The target was an RHS repeat domain-containing protein from Enterobacteriaceae, possibly a single domain of it.

Target sequence: ELRREYDELGRLIQETAPDGDITRYRYDNPHSDLPCATEDATDSRKTMTWSRYGQLLSFTDCSGYVTRYDHDRFGQMTAVHREEG

Starting nanobody, numbered sequentially like the target: QVQLQESGGGLVQAGGSLRLSCAASRSIFHGSNMNWYRQPPGMQRELVATIQPLGYAVYADSVKGRFTISRDRARNTVYLQMNSLKPEDTGVYYCNAERINLTTAEVEEYWGQGTQVTVSS

In silico complex, binder last:
């Protein structure tokens, strides 16, 4: 069963899958519950950036490949752009 | 665990008010766009209002100035305060969440079952 752990601010800091796989969530803004990074048990890292309204702007996988996201005025996703290395 | 559950719909006279609630699971509420849609009788579902993950609200022109979307982060709940209701506001109101899985980068979408709002003239 999937288990979730939270910090004192109510932000998700760790998920543990039924098979024991761990995802950790890192934060660099104490006023936001949106993570700047996730890491697995081997410290393999993915990073993300957010608009000032909380829309996901970019996602960088552990190999360094970037995906970018466009949004309409409601914040609905309208496009996904993958960069090639 | 319940994903999204709407409440607060009902019958109201024109000019009246209702407040809709959408209770979300914590995992869905975190980092999601939270949206209200409505489906008028015999018509397509339409976006009414959204509250973006850091609290910025955007409204359809037809409801601007009359409806207010808000949230209670401690209860993982989104509200739609509907004032100055008109018969054309009649429909089923749906809560919707769009989130991105931060492990896979995949977009996930969740819908509630809807709550009926009927505005009599």
């Amino acid at each position: 069963e999937l288990r979730r752990e939270y910090d004192e601010l109510g932000r998700l800091i760790q998920e543990t899958a039924p098979d024991g796989d761990i995802t950790r969530y890192r934060y660099d803004n104490p006023h936001s519950d949106l993570p700047c990074a996730t890491e697995d048990a081997t410290d393999s890292r993915k990073t993300m950036t957010w608009s000032r309204y909380g829309q996901l702007l970019s996602f960088t996988d552990c190999s360094g490949y970037v995906t970018r996201y466009d949004h309409d005025r409601f914040g609905q996703m309208t496009a996904v752009h993958r960069e090639e290395g | 665990q319940v994903q999204l559950q709407e409440s607060g719909g009902g019958l109201v006279q024109a000019g009246g008010s209702l407040r809709l609630s959408c209770a979300a699971s914590r995992s869905i509420f975190h980092g999601s766009n939270m949206n209200w849609y409505r489906q008028p009788p015999g018509m397509q579902r339409e976006l009414v209002a959204t509250i973006q993950p850091l609290g910025y609200a955007v409204y359809a022109d037809s409801v601007k100035g009359r409806f207010t979307i808000s949230r209670d982060r401690a209860r993982n709940t989104v509200y739609l305060q509907m004032n100055s209701l008109k018969p054309e506001d009649t429909g089923v109101y749906y809560c919707n969440a769009e989130r991105i899985n931060l492990t896979t980068a995949e977009v996930e979408e969740y819908w509630g079952q809807g709550t009926q709002v009927t505005v009599s003239s």

All structures and binding effects here were computed rather than measured, and may be mistaken.

The first step was Tyr56Arg in the binder's CDR2, where tyrosine lay against target Tyr53. In summary, the prediction was a neutral change, and the starting design remained the incumbent, the best so far. Arginine kept the contact, probably because its long chain and flat tip can also rest on an aromatic ring.

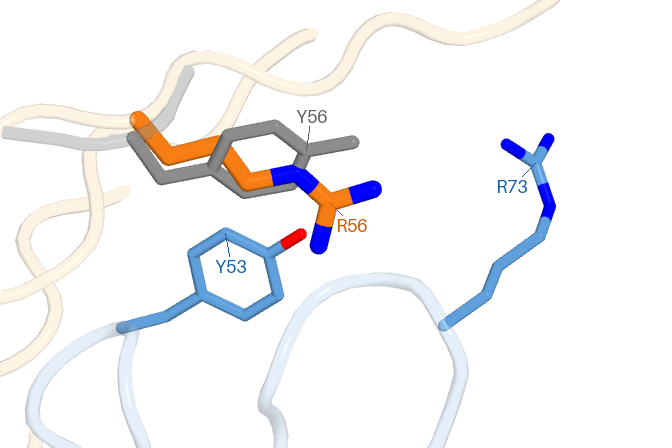
Tyr56Arg near target Tyr53 and Arg73, with the old side chain gray, the new one orange and target residues blue. Here and below, any dashes link polar atoms that lie close in one sampled model; the text counts only contacts that most of the models share.

Next came Arg26Pro/Leu54Phe/Val58Ala. Arg26 in CDR1 touched target Tyr6, while in CDR2 Leu54 met target Leu34, Tyr53 and Gly54, and Val58 met target Arg73 and Phe74. The predicted effect on binding was neutral, so the incumbent stayed. Proline touched target Arg4 instead, phenylalanine preserved leucine's contacts, and alanine reached only Phe74. Gains and losses may have cancelled.

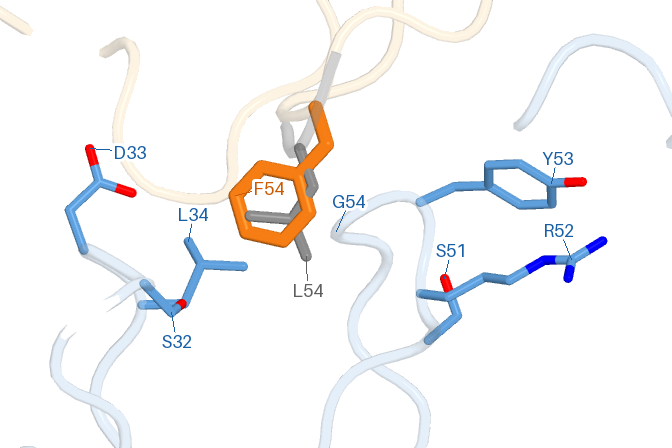
Leu54Phe beside target Leu34, Tyr53 and Gly54.

Ala105Gly removed a CDR3 methyl group that rested on target Phe59. It was predicted to be beneficial and became the incumbent. Gly105 formed a backbone hydrogen bond to target Tyr69, and binder Thr50 gained a hydrogen bond to target Gln76. Glycine's flexibility may have let the loop settle into a better position.

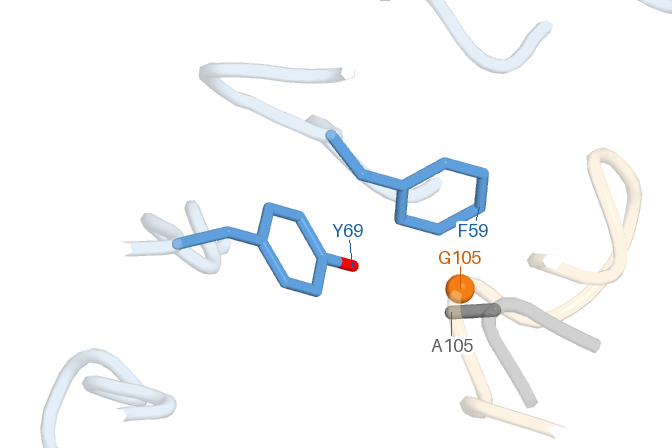
Ala105Gly with target Phe59 and Tyr69.

Pro53Val/Leu54Arg/Gly105Asn changed two CDR2 residues lying on the target loop at Gly54, plus the glycine bonded to target Tyr69. With these, the binder was expected to bind worse, and they were dropped. Valine added contact with target Leu34 and arginine a hydrogen bond to target Ser32, but asparagine traded the Tyr69 bond for packing on target Phe59. That trade, or losing proline's rigidity, may have outweighed the additions.

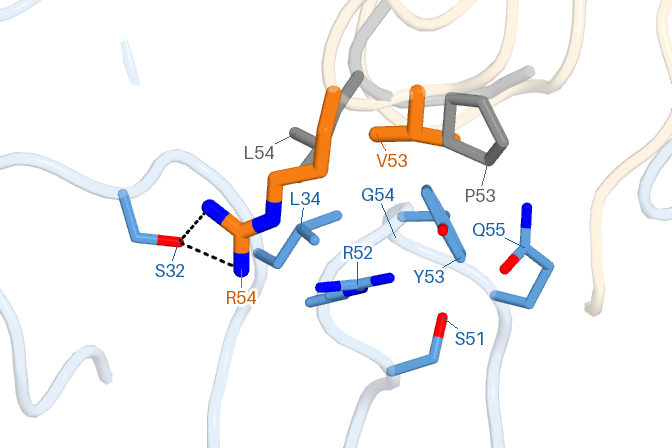
Leu54Arg and Pro53Val near target Ser32, Leu34, Tyr53 and Gly54.

Leu54Thr/Glu98Tyr/Leu102Tyr followed. Leu54 covered target Leu34, Tyr53 and Gly54; in CDR3, Glu98 grazed target Gly75, Gln76 and Met77, and Leu102 sat against target Pro35, Met48 and Trp50. The computed verdict was a setback, leaving the incumbent in place. Tyr98 hydrogen-bonded to the target backbone and Tyr102 extended to target Tyr25, but threonine lost Leu34 and Gly54. Shrinking that hydrophobic contact was one plausible cost.

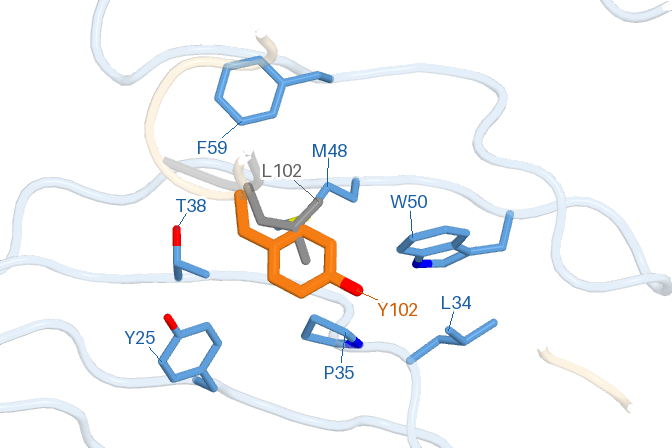
Leu102Tyr among target Tyr25, Pro35, Thr38, Met48 and Trp50.

Thr103Trp/Gly105Tyr put aromatic rings into CDR3, where threonine touched target Thr23 and glycine bonded to target Tyr69. Judged against the incumbent, predicted binding fell, and the pair was discarded. Tryptophan reached target Glu15, while tyrosine kept the Tyr69 bond and met target Thr38, Met48 and Phe59. Binder Leu102, however, lost its backbone hydrogen bond to Thr38, suggesting that the bulk displaced the loop.

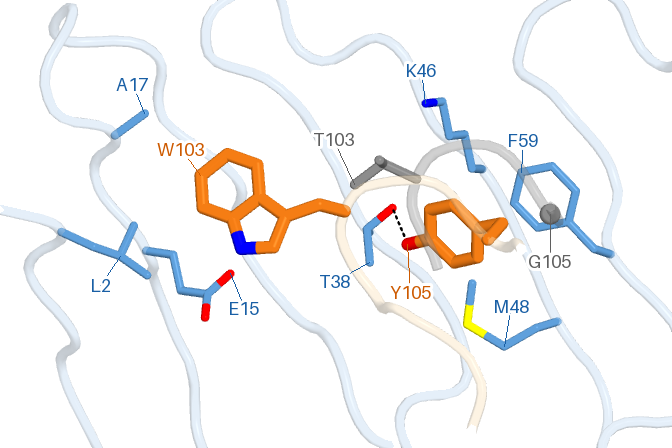
Gly105Tyr and Thr103Trp near target Glu15, Thr38, Met48 and Phe59.

Tyr56Arg/Ile100Pro replaced the tyrosine on target Tyr53 and a CDR3 isoleucine touching target Leu56 and Met77. The pair was modelled as beneficial and carried forward. Arginine kept its neighbour, while proline packed against target Trp50 and Leu56. Because Tyr56Arg alone had been neutral earlier, proline was the likelier contributor: its ring suits an aromatic face and can stiffen a loop.

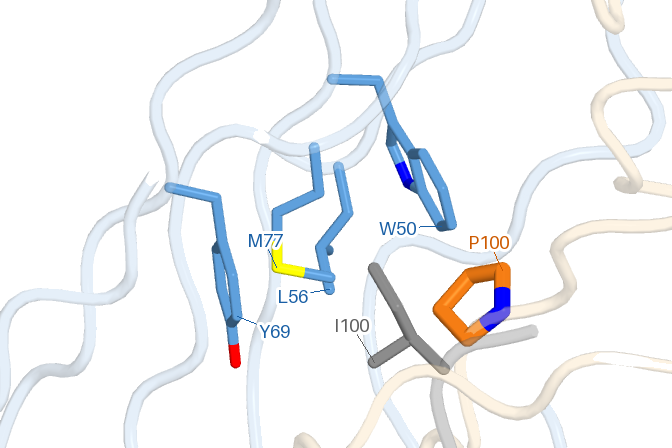
Ile100Pro with target Trp50, Leu56 and Met77.

In His30Ser/Glu98Leu/Val107Glu, the CDR1 histidine had hydrogen-bonded to target Asp33, while in CDR3 Glu98 skimmed the target around Gln76 and Val107 touched target Met77. The resulting binder was expected to bind better and became the incumbent. Serine had no stable partner, leucine only brushed Gln76, and glutamate stayed on Met77. Binder Gln52 gained a hydrogen bond to the backbone of target Arg73, but the contacts did little to explain the improvement.

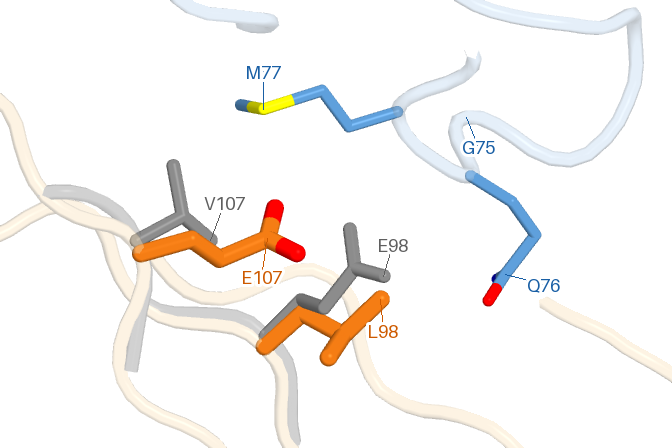
Glu98Leu and Val107Glu beside target Gly75, Gln76 and Met77.

The next step was Asn33Asp/Arg56Tyr/Gly105Val. Asn33 in CDR1 bonded to the backbone of target Phe74 and touched Gly75, Arg56 lay on target Tyr53, and Gly105 bonded to target Tyr69. The prediction amounted to a large setback, and the set was rejected. No reliable bound arrangement emerged, so any explanation was speculative. Aspartate lacks asparagine's hydrogen-bond donor, and branched valine restricts the backbone far more than glycine.

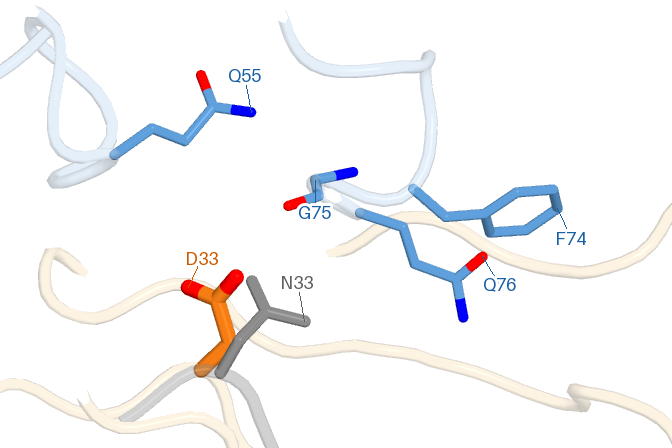
Asn33Asp with target Gln55, Phe74, Gly75 and Gln76.

Tyr59Phe/Leu102Trp/Gly105Leu altered three residues making backbone hydrogen bonds: Tyr59 in CDR2 to target Arg73, Leu102 to target Thr38 and Gly105 to target Tyr69. The computed effect was a large reduction in binding, so the incumbent stood. All three bonds vanished. Tryptophan gained target Tyr25 but lost Met48, and leucine met target Leu56 and Phe59. The larger side chains may have pushed CDR3 out of position.

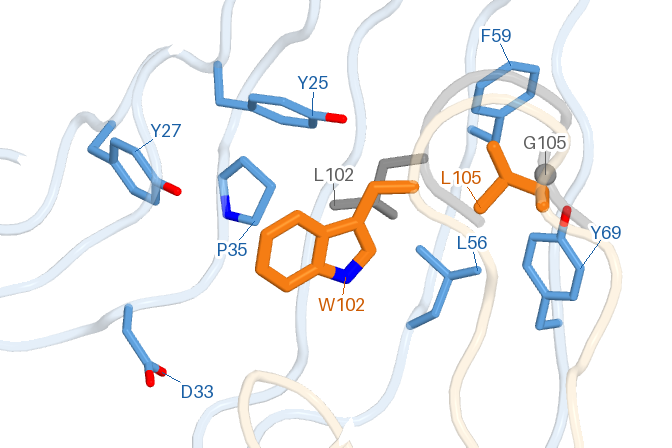
Leu102Trp and Gly105Leu near target Tyr25, Pro35, Leu56 and Phe59.

Arg56His revisited the residue resting on target Tyr53. Relative to the incumbent, it was predicted to be neutral and was not kept. Histidine made the same contact, suggesting that a full positive charge was unnecessary there.

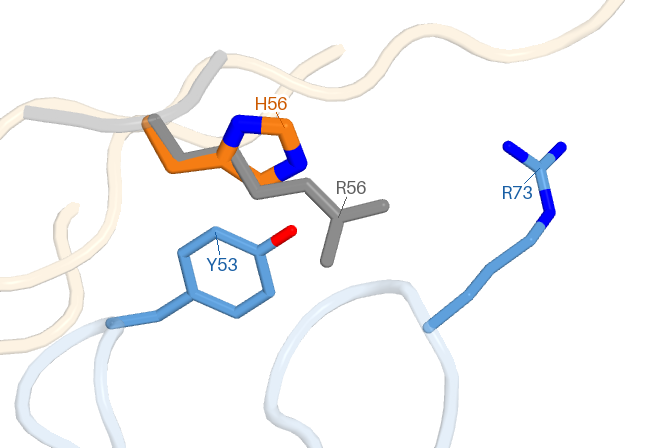
Arg56His beside target Tyr53 and Arg73.

Gly55Asn/Ala57Thr/Glu107Val changed two CDR2 residues without lasting target contacts and the glutamate on target Met77. Given these, the binder was expected to bind worse, and they were abandoned. Asparagine and threonine found no partners, while valine touched Met77 and target Tyr69. Binder Arg26 and Val58 lost contacts, so the cost may have been indirect, through altered loop shape.

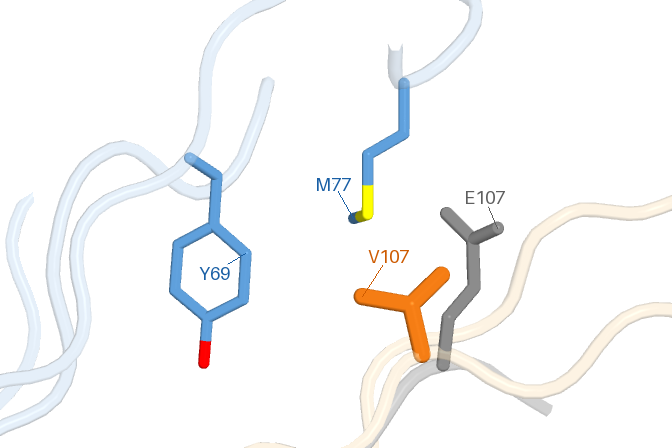
Glu107Val with target Tyr69 and Met77.

Arg56Gly/Leu98Phe removed the side chain on target Tyr53 and enlarged the one brushing target Gln76. The computed result was a large setback, and the incumbent was retained. Glycine scarcely reached Tyr53. Phenylalanine packed on Gln76, but binder Asn33 and Gln52 lost hydrogen bonds to the nearby target backbone. Uncovering Tyr53, crowding the region around Gln76, or both could have been responsible.

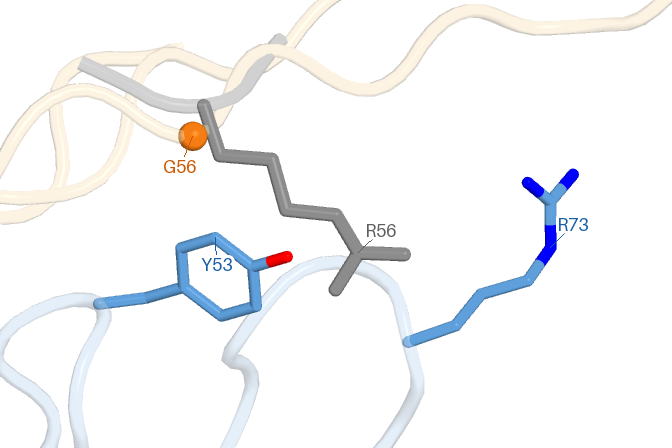
Arg56Gly near target Tyr53 and Arg73.

Arg56Leu put a purely hydrophobic residue in place of the arginine on target Tyr53. Its predicted effect on binding was neutral, so arginine stayed. Leucine kept the contact, although binder Gln52 lost a hydrogen bond to the backbone of target Phe74. Position 56 apparently accepted varied chemistry of sufficient size.

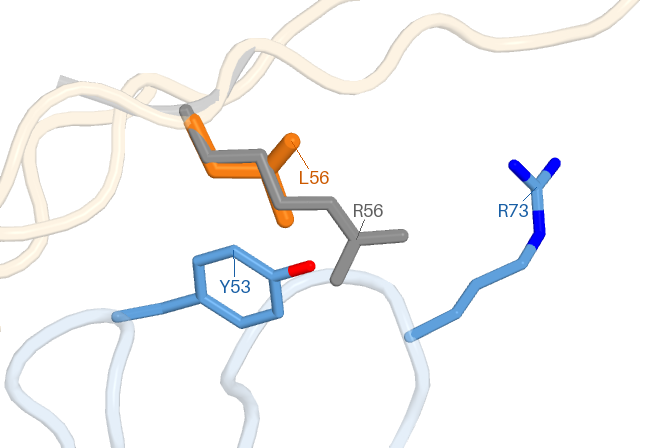
Arg56Leu beside target Tyr53 and Arg73.

Arg56Tyr/Pro100Ile/Glu107Val restored three starting residues, replacing arginine on target Tyr53, proline on target Trp50 and Leu56, and glutamate on target Met77. The reversal was modelled as detrimental and set aside. Tyrosine made no lasting contact this time, isoleucine exchanged Trp50 for Met77, and valine added target Tyr69. This fitted a preference for proline at 100, without isolating it.

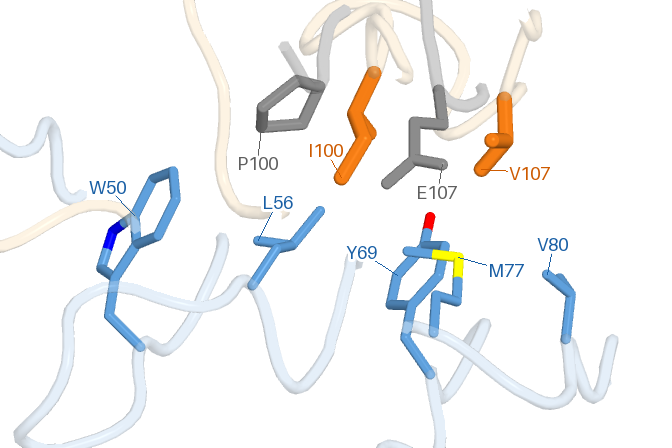
Pro100Ile and Glu107Val near target Trp50, Leu56, Tyr69 and Met77.

Arg99Lys/Leu102Tyr/Thr103Arg lay wholly in CDR3. Arg99 had no stable partner, Leu102 sat on target Pro35, Met48 and Trp50, and Thr103 touched target Thr23. The binder carrying it was expected to bind better and became the incumbent. Lysine remained unengaged, arginine kept threonine's contacts, and tyrosine added target Tyr25 while preserving the backbone bond to target Thr38. Binder Ser30 also bonded to target Asp33. Fuller coverage of the hydrophobic patch plausibly helped, in which case the earlier setback involving Leu102Tyr arose from its companion substitutions.

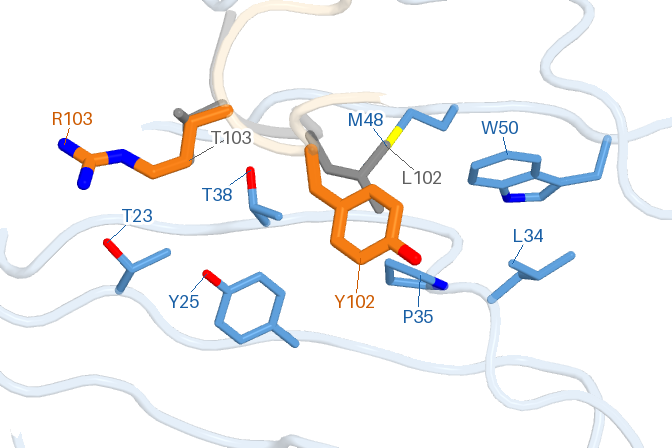
Leu102Tyr and Thr103Arg among target Thr23, Tyr25, Pro35, Met48 and Trp50.

Tyr59Leu replaced the CDR2 residue whose backbone bonded to target Arg73. The prediction came out as a neutral change, and tyrosine was kept. Leucine lost that bond and only grazed target Arg73 and Phe74, while binder Arg103 gained a hydrogen bond to target Tyr25. The lost bond seemed dispensable, or was offset.

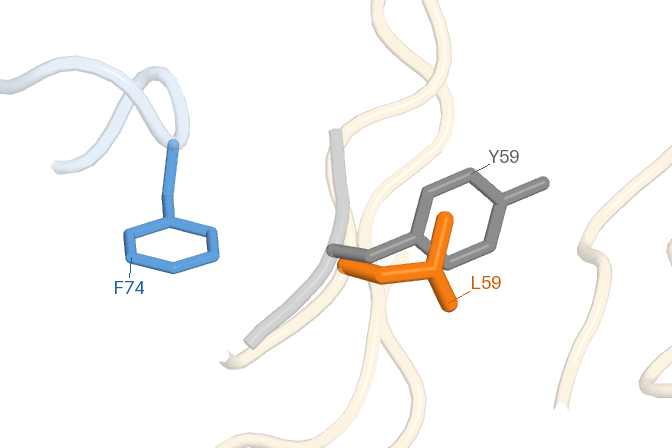
Tyr59Leu near target Phe74.

The best design overall therefore carried His30Ser/Tyr56Arg/Glu98Leu/Arg99Lys/Ile100Pro/Leu102Tyr/Thr103Arg/Ala105Gly/Val107Glu. It was predicted to bind far better than the start, with a confidently modelled interface.

Its sequence: QVQLQESGGGLVQAGGSLRLSCAASRSIFSGSNMNWYRQPPGMQRELVATIQPLGRAVYADSVKGRFTISRDRARNTVYLQMNSLKPEDTGVYYCNALKPNYRTGEEEEYWGQGTQVTVSS

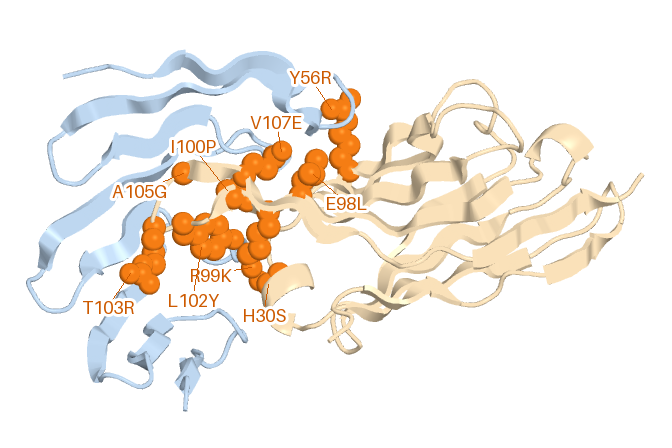
The final complex, with the target pale blue, the binder pale orange and side chains that differ from the start as orange spheres.

The predictions favored a CDR3 fitted closely to the target's hydrophobic surface: proline at 100 against target Trp50 and Leu56, tyrosine at 102 across target Tyr25, Pro35, Met48 and Trp50, and glycine at 105 by target Tyr69. Only the glycine's benefit was shown in isolation. Backbone hydrogen bonds from binder positions 102, 103 and 105 appeared to hold this loop in place.

In CDR2, they favored a sizeable hydrophobic residue at 54 against target Leu34 and Tyr53, and a substantial side chain at 56, where arginine, tyrosine, histidine and leucine all served. Binder Leu47, Thr50 and Val58 covered target Phe74, while binder Asn33, Asn35 and Tyr37 supplied hydrogen bonds around target Gln55 and Gln76. Salt bridges joined binder Asp61, Arg73 and Glu106 to target Arg73, Asp33 and Arg82, respectively.

The predictions argued against any side chain at binder position 105. More tentatively, since these appeared only in combinations, they disfavored aromatics at 98, tryptophan at 102 or 103, polar residues at 54, aspartate at 33, glycine at 56 and a return to valine at 107. Extra contacts were often a poor bargain when they came at the expense of existing backbone hydrogen bonds.